The target is the exodeoxyribonuclease 7 small subunit from Actinomycetes.

Target sequence: MATDPQPDQEQTDVADLSYEEARQELIELVARLEGGQAGLEESMRLWQRGEALAAHCEAWLDKAEASLGSEGTSEE

Starting nanobody, numbered sequentially along the chain: QLQLVESGGGLVQAGGSLRLSCTASGSIMEIGWFRQGPGKEREFVAVIATTHREEYYVDSVKGRFTISRDNAKNTLYLQMNSLKSEDTAVYYCAAFQYEGWGNHYWGKGTRVTVSS

Computed backbone of the complex, before any changes:
């Protein structure tokens, strides 16, 4: 039985987040980690989830680039 | 199996500088610095985020500490400038396996004492 809904499955699995949702959560997690208010266990959890969010954002950008079928954009 | 060995700690006057090193016996993955002051819980200090190559710091050390990595020496550094007495702590290098919870590694720590 779920006795504590606060860690409640992290609300949404990272794989199900849109790019904008993942980016926003990453910004918030970084702010919490850098704020120094998190204890050791929370800091490690924020670090781990932050890495997953960053990877998800990067994969999203890679898919967008691939669906364009080109990459002639080194410079603007 | 991954071995982490910290070095570079010592006694320094407030306002001084130290450079800590962490040498790993194998490939470094997720890695960062934590510290434990007297009577306190071990706390986050700095990390290099592998996916974006970004550096993150706890606010209390921003502008004073710099994390960096030398891949040729398989070594992580923490440059600590403008040291304050509240920076007194044992500094630990920590690393994670990206997959598999429970596979985290800590060094034995290196002691930093900042006086007056």
């Amino acid at each position: 039985m779920a006795t504590d809904p606060q860690p409640d499955q992290e609300q949404t699995d990272v794989a199900d987040l849109s790019y904008e949702e993942a980016r926003q959560e990453l910004i918030e997690l970084v702010a919490r980690l850098e704020g120094g208010q998190a204890g050791l266990e929370e800091s490690m959890r924020l670090w781990q989830r932050g890495e997953a969010l960053a990877a998800h954002c990067e994969a999203w950008l890679d898919k967008a680039e691939a669906s364009l079928g080109s990459e002639g954009t080194s410079e603007e | 199996q991954l071995q982490l060995v910290e070095s570079g700690g010592g006694l320094v006057q407030a306002g001084g500088s130290l450079r800590l090193s962490c040498t790993a016996s194998g490939s470094i993955m997720e890695i960062g610095w934590f510290r434990q002051g007297p009577g306190k819980e071990r706390e986050f200090v700095a990390v290099i985020a592998t996916t974006h190559r970004e550096e993150y710091y706890v606010d209390s050390v921003k502008g004073r500490f710099t994390i960096s990595r030398d891949n040729a020496k398989n070594t992580l550094y923490l440059q600590m400038n403008s040291l304050k007495s509240e920076d007194t702590a044992v500094y630990y290098c920590a690393a994670f396996q990206y997959e598999g919870w429970g596979n985290h590694y800590w060094g034995k720590g290196t002691r930093v004492t900042v006086s007056s």

Every structure here comes from a model, and every effect on binding is predicted from those structures rather than measured.

The first candidate carries the replacement T50→L, at a binder threonine that only grazes the target's E51. Predicted affinity stays about the same. The leucine finds no lasting contact with the target, so its larger hydrophobic surface apparently goes unused, and T50 stays.

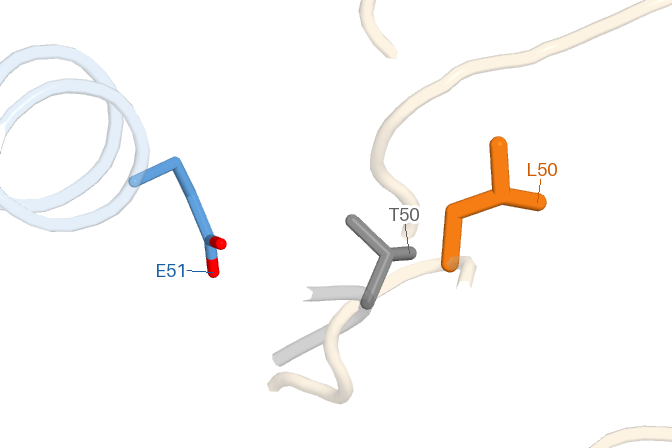
T50→L beside the target's E51, with the old side chain in gray, the new one in orange and the target residue in blue. Only one of the repeated predictions is pictured each time, with dashes for its possible hydrogen bonds; the text counts only contacts that most of the models share.

The binder's E30 rests against the target's W47 and E51, which puts two negative charges close together. With E30→V, predicted affinity falls sharply, and the model can no longer place the binder with confidence. Valine removes the like-charge pairing, but it is also shorter and branches near the backbone. Glutamate's shape or polarity may matter more here than any repulsion.

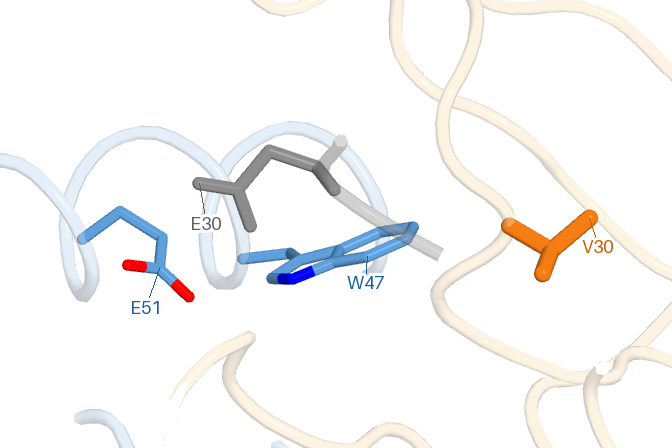
E30→V laid onto the earlier design's pose, with the target's W47 and E51.

Next comes H52→K, at a binder histidine that brushes the target's E58. This candidate is a poorer predicted binder than the starting design, and its position on the target is uncertain. Lysine can in principle pair with glutamate, but a nearby opposite charge does not guarantee a salt bridge. There are no reliable contacts to explain the loss.

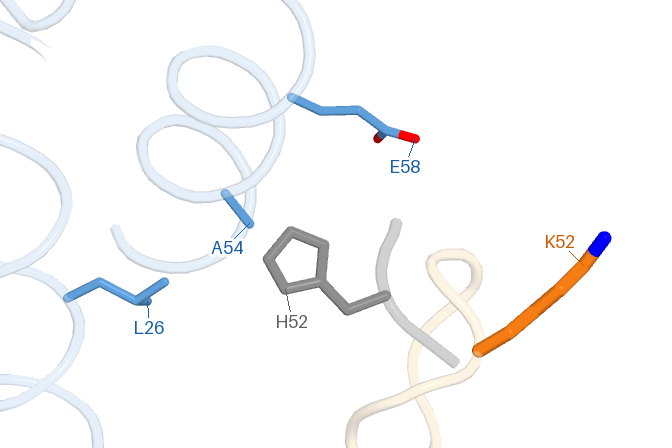
H52→K overlaid on the earlier design's pose, with the target's L26, A54 and E58.

Y98→N exchanges a large aromatic side chain for a small amide, at a binder position with no steady hold on the target. By the model, binding is about as likely as before. Asparagine makes no steady contact either, which suggests that the ring contributes little in this design. The replacement is not kept.

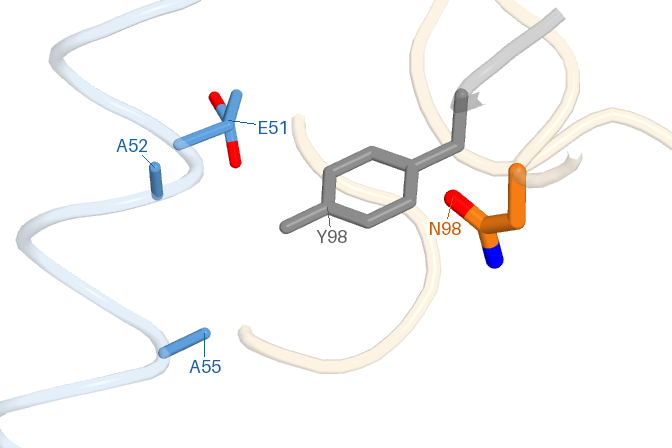
Y98→N, shown with the target's E51, A52 and A55.

The binder's I48 has only a glancing contact with the target's E51, and I48→L moves the branch in its side chain without changing its size. The replacement is predicted to leave binding essentially unchanged. Leucine has no persistent partner on the target, so there is probably little to gain or lose. The starting nanobody remains the best design so far.

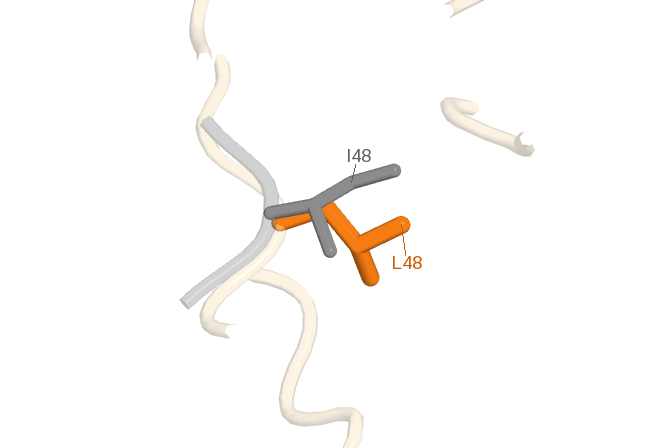
I48→L, with no target residue near enough to be drawn.

F96→L replaces a binder ring that lies against the target's M44, W47 and Q48. Predicted affinity rises, and this candidate becomes the best design so far. Leucine keeps the contacts with W47 and Q48 and gives up M44, while elsewhere the binder's E41 comes to rest against the target's G39. A smaller side chain that is still hydrophobic may let the two surfaces settle together more comfortably. L96 is carried forward.

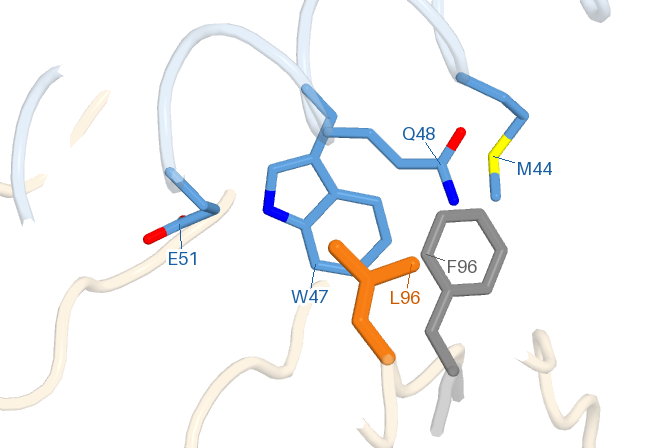
F96→L among the target's M44, W47, Q48 and E51.

The binder's Y56 leans on the target's V30 and E34, and Y56→R puts a long, positively charged side chain in its place. The result is a much poorer predicted binder, with no dependable placement on the target. Arginine could offer E34 a charge partner, but it is probably a poor substitute for a broad ring covering the hydrophobic V30.

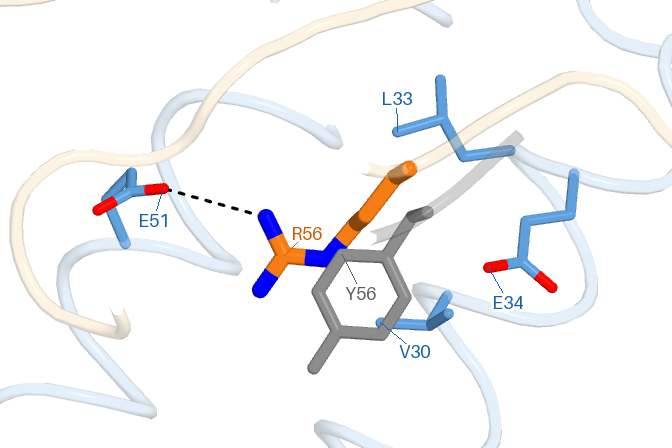
Y56→R with the target's V30, L33, E34 and E51.

V47→Q alters the binder valine that sits against the target's W47 (the shared number is a coincidence). It is predicted to destabilize the complex severely, and no convincing bound arrangement emerges. Valine offers the tryptophan a compact, nonpolar surface. Glutamine is longer and brings an amide that needs hydrogen bond partners, which this spot may not supply.

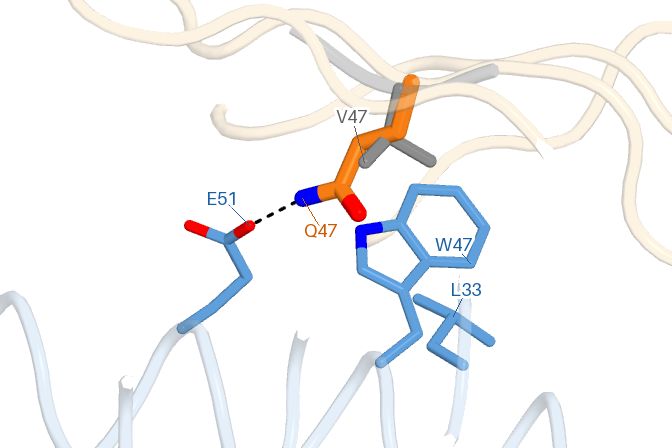
V47→Q with the target's L33, W47 and E51.

The same target tryptophan is lightly touched by the binder's I31, which I31→V shortens by one carbon. Predicted affinity holds roughly level. Valine touches W47 just as lightly, so the missing carbon seems to do little at the interface. The best design so far keeps its isoleucine.

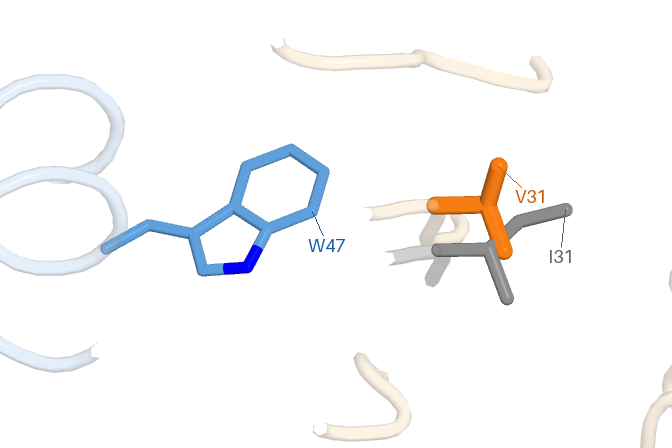
I31→V next to the target's W47.

E30→R reverses the charge of the binder glutamate that lies against the target's W47 and E51. By the model, this candidate is far less likely to bind, and it has no well-defined position on the target. If repulsion from E51 were the main issue at this site, a positive charge ought to help. The result suggests instead that arginine's bulk or charge does not suit the surroundings.

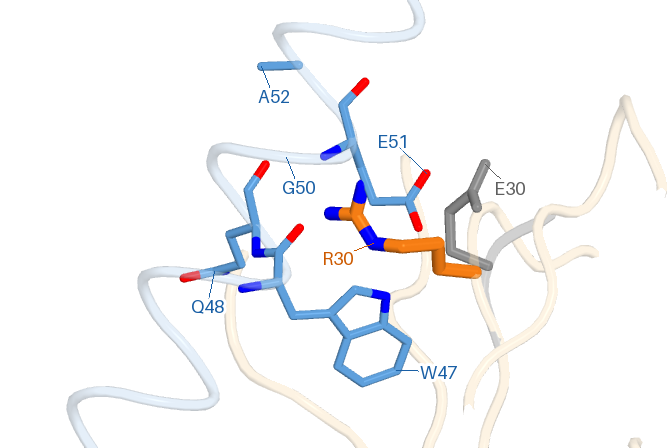
E30→R laid onto the earlier design's pose, with the target's W47, Q48, G50, E51 and A52.

E30→I gives the same binder position, beside the target's W47 and E51, a hydrophobic side chain a little larger than valine. This is predicted to impair binding greatly, and the model again cannot settle on a bound arrangement. Valine, arginine and isoleucine all fare badly, which points to something particular about glutamate, perhaps its shape or its influence on the binder's own loop. The contacts do not say which.

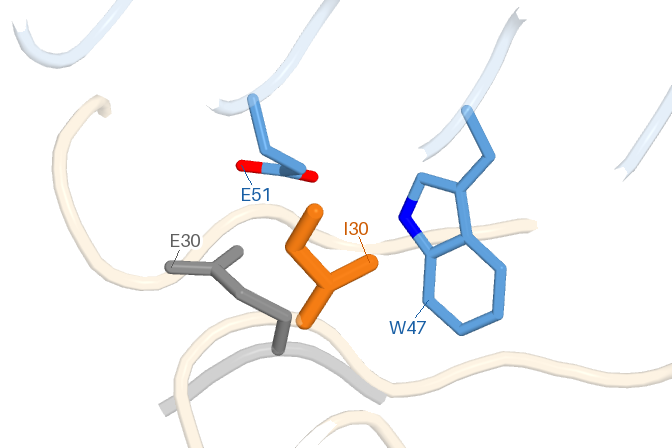
E30→I superimposed on the earlier design's pose, with the target's W47 and E51.

The binder's A49 makes no steady contact with the target, and A49→F adds a whole aromatic ring to it. This candidate is a better predicted binder. The phenylalanine lies against the target's W47, G50 and E51, and since glycine has no side chain, G50 plausibly leaves a hollow in the helix surface for the ring to fill.

Nearby, the binder's T50 gains a backbone hydrogen bond to the target's E51, and the binder's T51 meets the target's A54 and A55. Farther off, the binder's E41 loses its contact with the target's G39 and its hydrogen bond to the backbone of L40. F49 joins L96 in the best design so far.

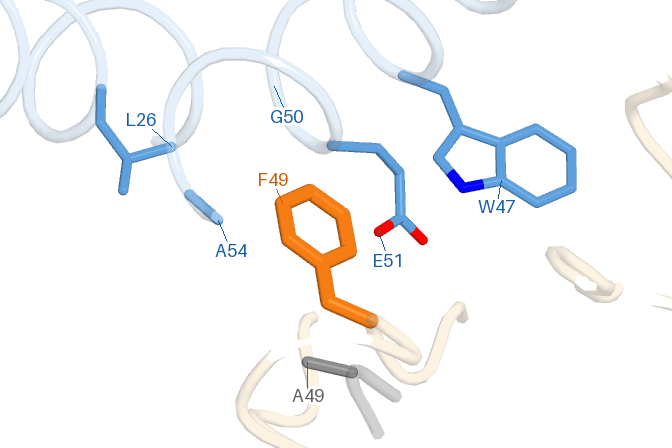
A49→F with the target's L26, W47, G50, E51 and A54.

T50→S removes a methyl group from the binder threonine that now makes a backbone hydrogen bond to the target's E51. The replacement is predicted to stabilize the complex. Serine preserves the backbone bond and adds a side-chain hydrogen bond to the same glutamate, perhaps because its hydroxyl turns more freely without the methyl. The best design so far now carries F49, S50 and L96.

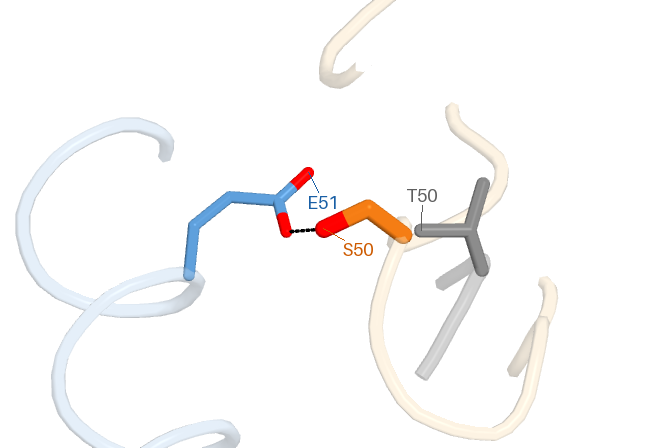
T50→S beside the target's E51.

The binder's H104 sits against the target's M44, and H104→I trades its flat, polar ring for a branched hydrocarbon. Predicted affinity drops steeply. Isoleucine still reaches M44, but the binder's F34 loses its own contact with that methionine. The branched shape may disturb the packing that these neighbors share, even though isoleucine looks like a natural chemical match for methionine.

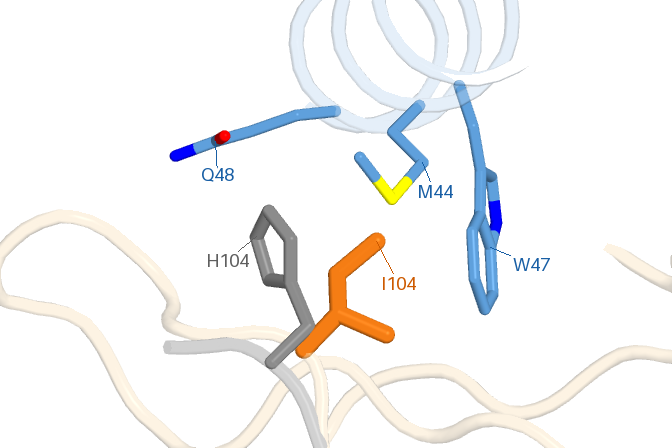
H104→I with the target's M44, W47 and Q48.

F49→W enlarges the binder ring that, in the best design so far, covers the target's W47, G50, E51 and A54. The model makes this candidate much less likely to bind. Tryptophan retains those partners and also reaches the target's L26, but the binder's H52 loses contact with the target's E58. The site seems to have a preferred size, with alanine leaving it unfilled and tryptophan propping the neighboring loop away. F49 stays.

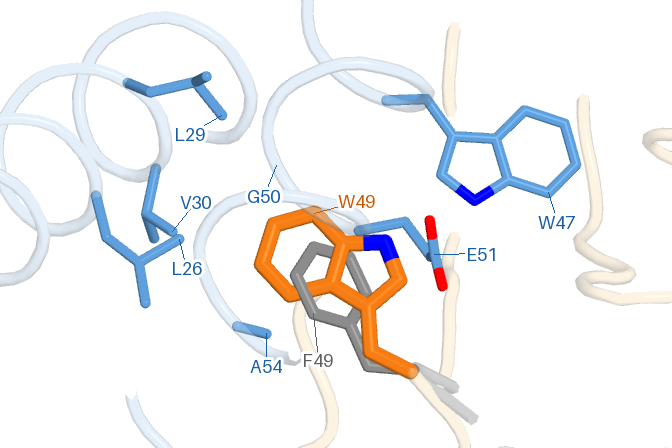
F49→W with the target's L26, L29, V30, W47, G50, E51 and A54.

I31→D introduces a negative charge where the binder's isoleucine skims the target's W47. It is predicted to impair binding. Aspartate still skims the tryptophan, while the binder's T51 comes away from the target's A55. Given that valine is tolerated in an earlier candidate, this position may need a nonpolar side chain to support the binder's local structure.

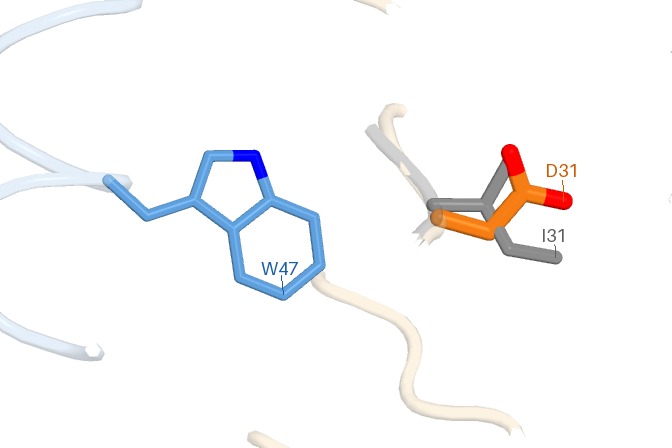
I31→D next to the target's W47.

S50→A takes the hydroxyl off the binder serine, which hydrogen bonds to the target's E51 through both backbone and side chain. Predicted affinity is little changed, and S50 is retained. Alanine keeps only the backbone bond, so the side-chain bond appears dispensable. Serine's advantage over threonine may therefore owe more to being small and unbranched than to its extra hydrogen bond.

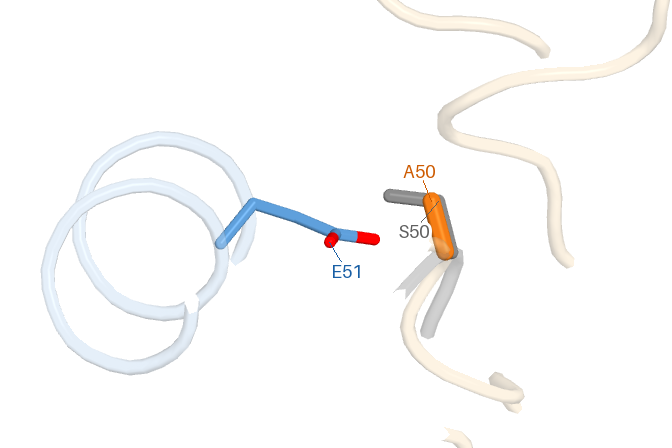
S50→A beside the target's E51.

The best design overall combines A49→F, T50→S and F96→L. It is a far better predicted binder than the starting nanobody, and the model is confident about its interface.

Final sequence: QLQLVESGGGLVQAGGSLRLSCTASGSIMEIGWFRQGPGKEREFVAVIFSTHREEYYVDSVKGRFTISRDNAKNTLYLQMNSLKSEDTAVYYCAALQYEGWGNHYWGKGTRVTVSS

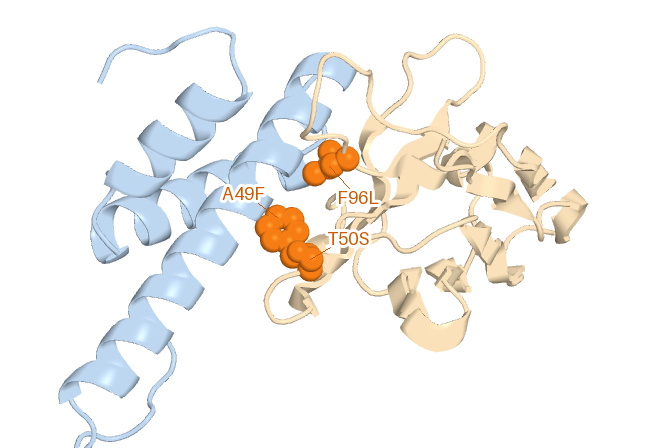
The whole final complex, with the target in pale blue, the binder in pale orange and the side chains that differ from the start as orange spheres.

Against this target, the predictions favor well-fitted hydrophobic packing along the helical surface that bears L40, M44 and W47. The binder's F34, V47, F49, A94 and L96 gather around the target's W47, while its F34, H104 and W106 cover the target's M44. Size matters as much as hydrophobicity: leucine is preferred to phenylalanine at binder position 96, and phenylalanine to both alanine and tryptophan at 49. Position 50 does best with a small residue, serine or alanine, that keeps the backbone hydrogen bond to the target's E51.

Around this center, the binder's Y56 lays its ring on the target's V30 and E34. That glutamate also takes part in backbone hydrogen bonds with the binder's Y57 and D59 and a salt bridge with its K62, although no candidate tests those positions. The binder's T51 and H52 extend the interface toward the target's E58.

The predictions favor keeping the binder's E30, H52 and H104, a compact nonpolar residue at 47, and isoleucine or valine at 31. They argue against adding positive charge simply because a target glutamate is close, since doing so at binder position 30, 52 or 56 lowers predicted affinity. They also disfavor replacements that hold on to their own contacts while costing a neighbor its place on the target.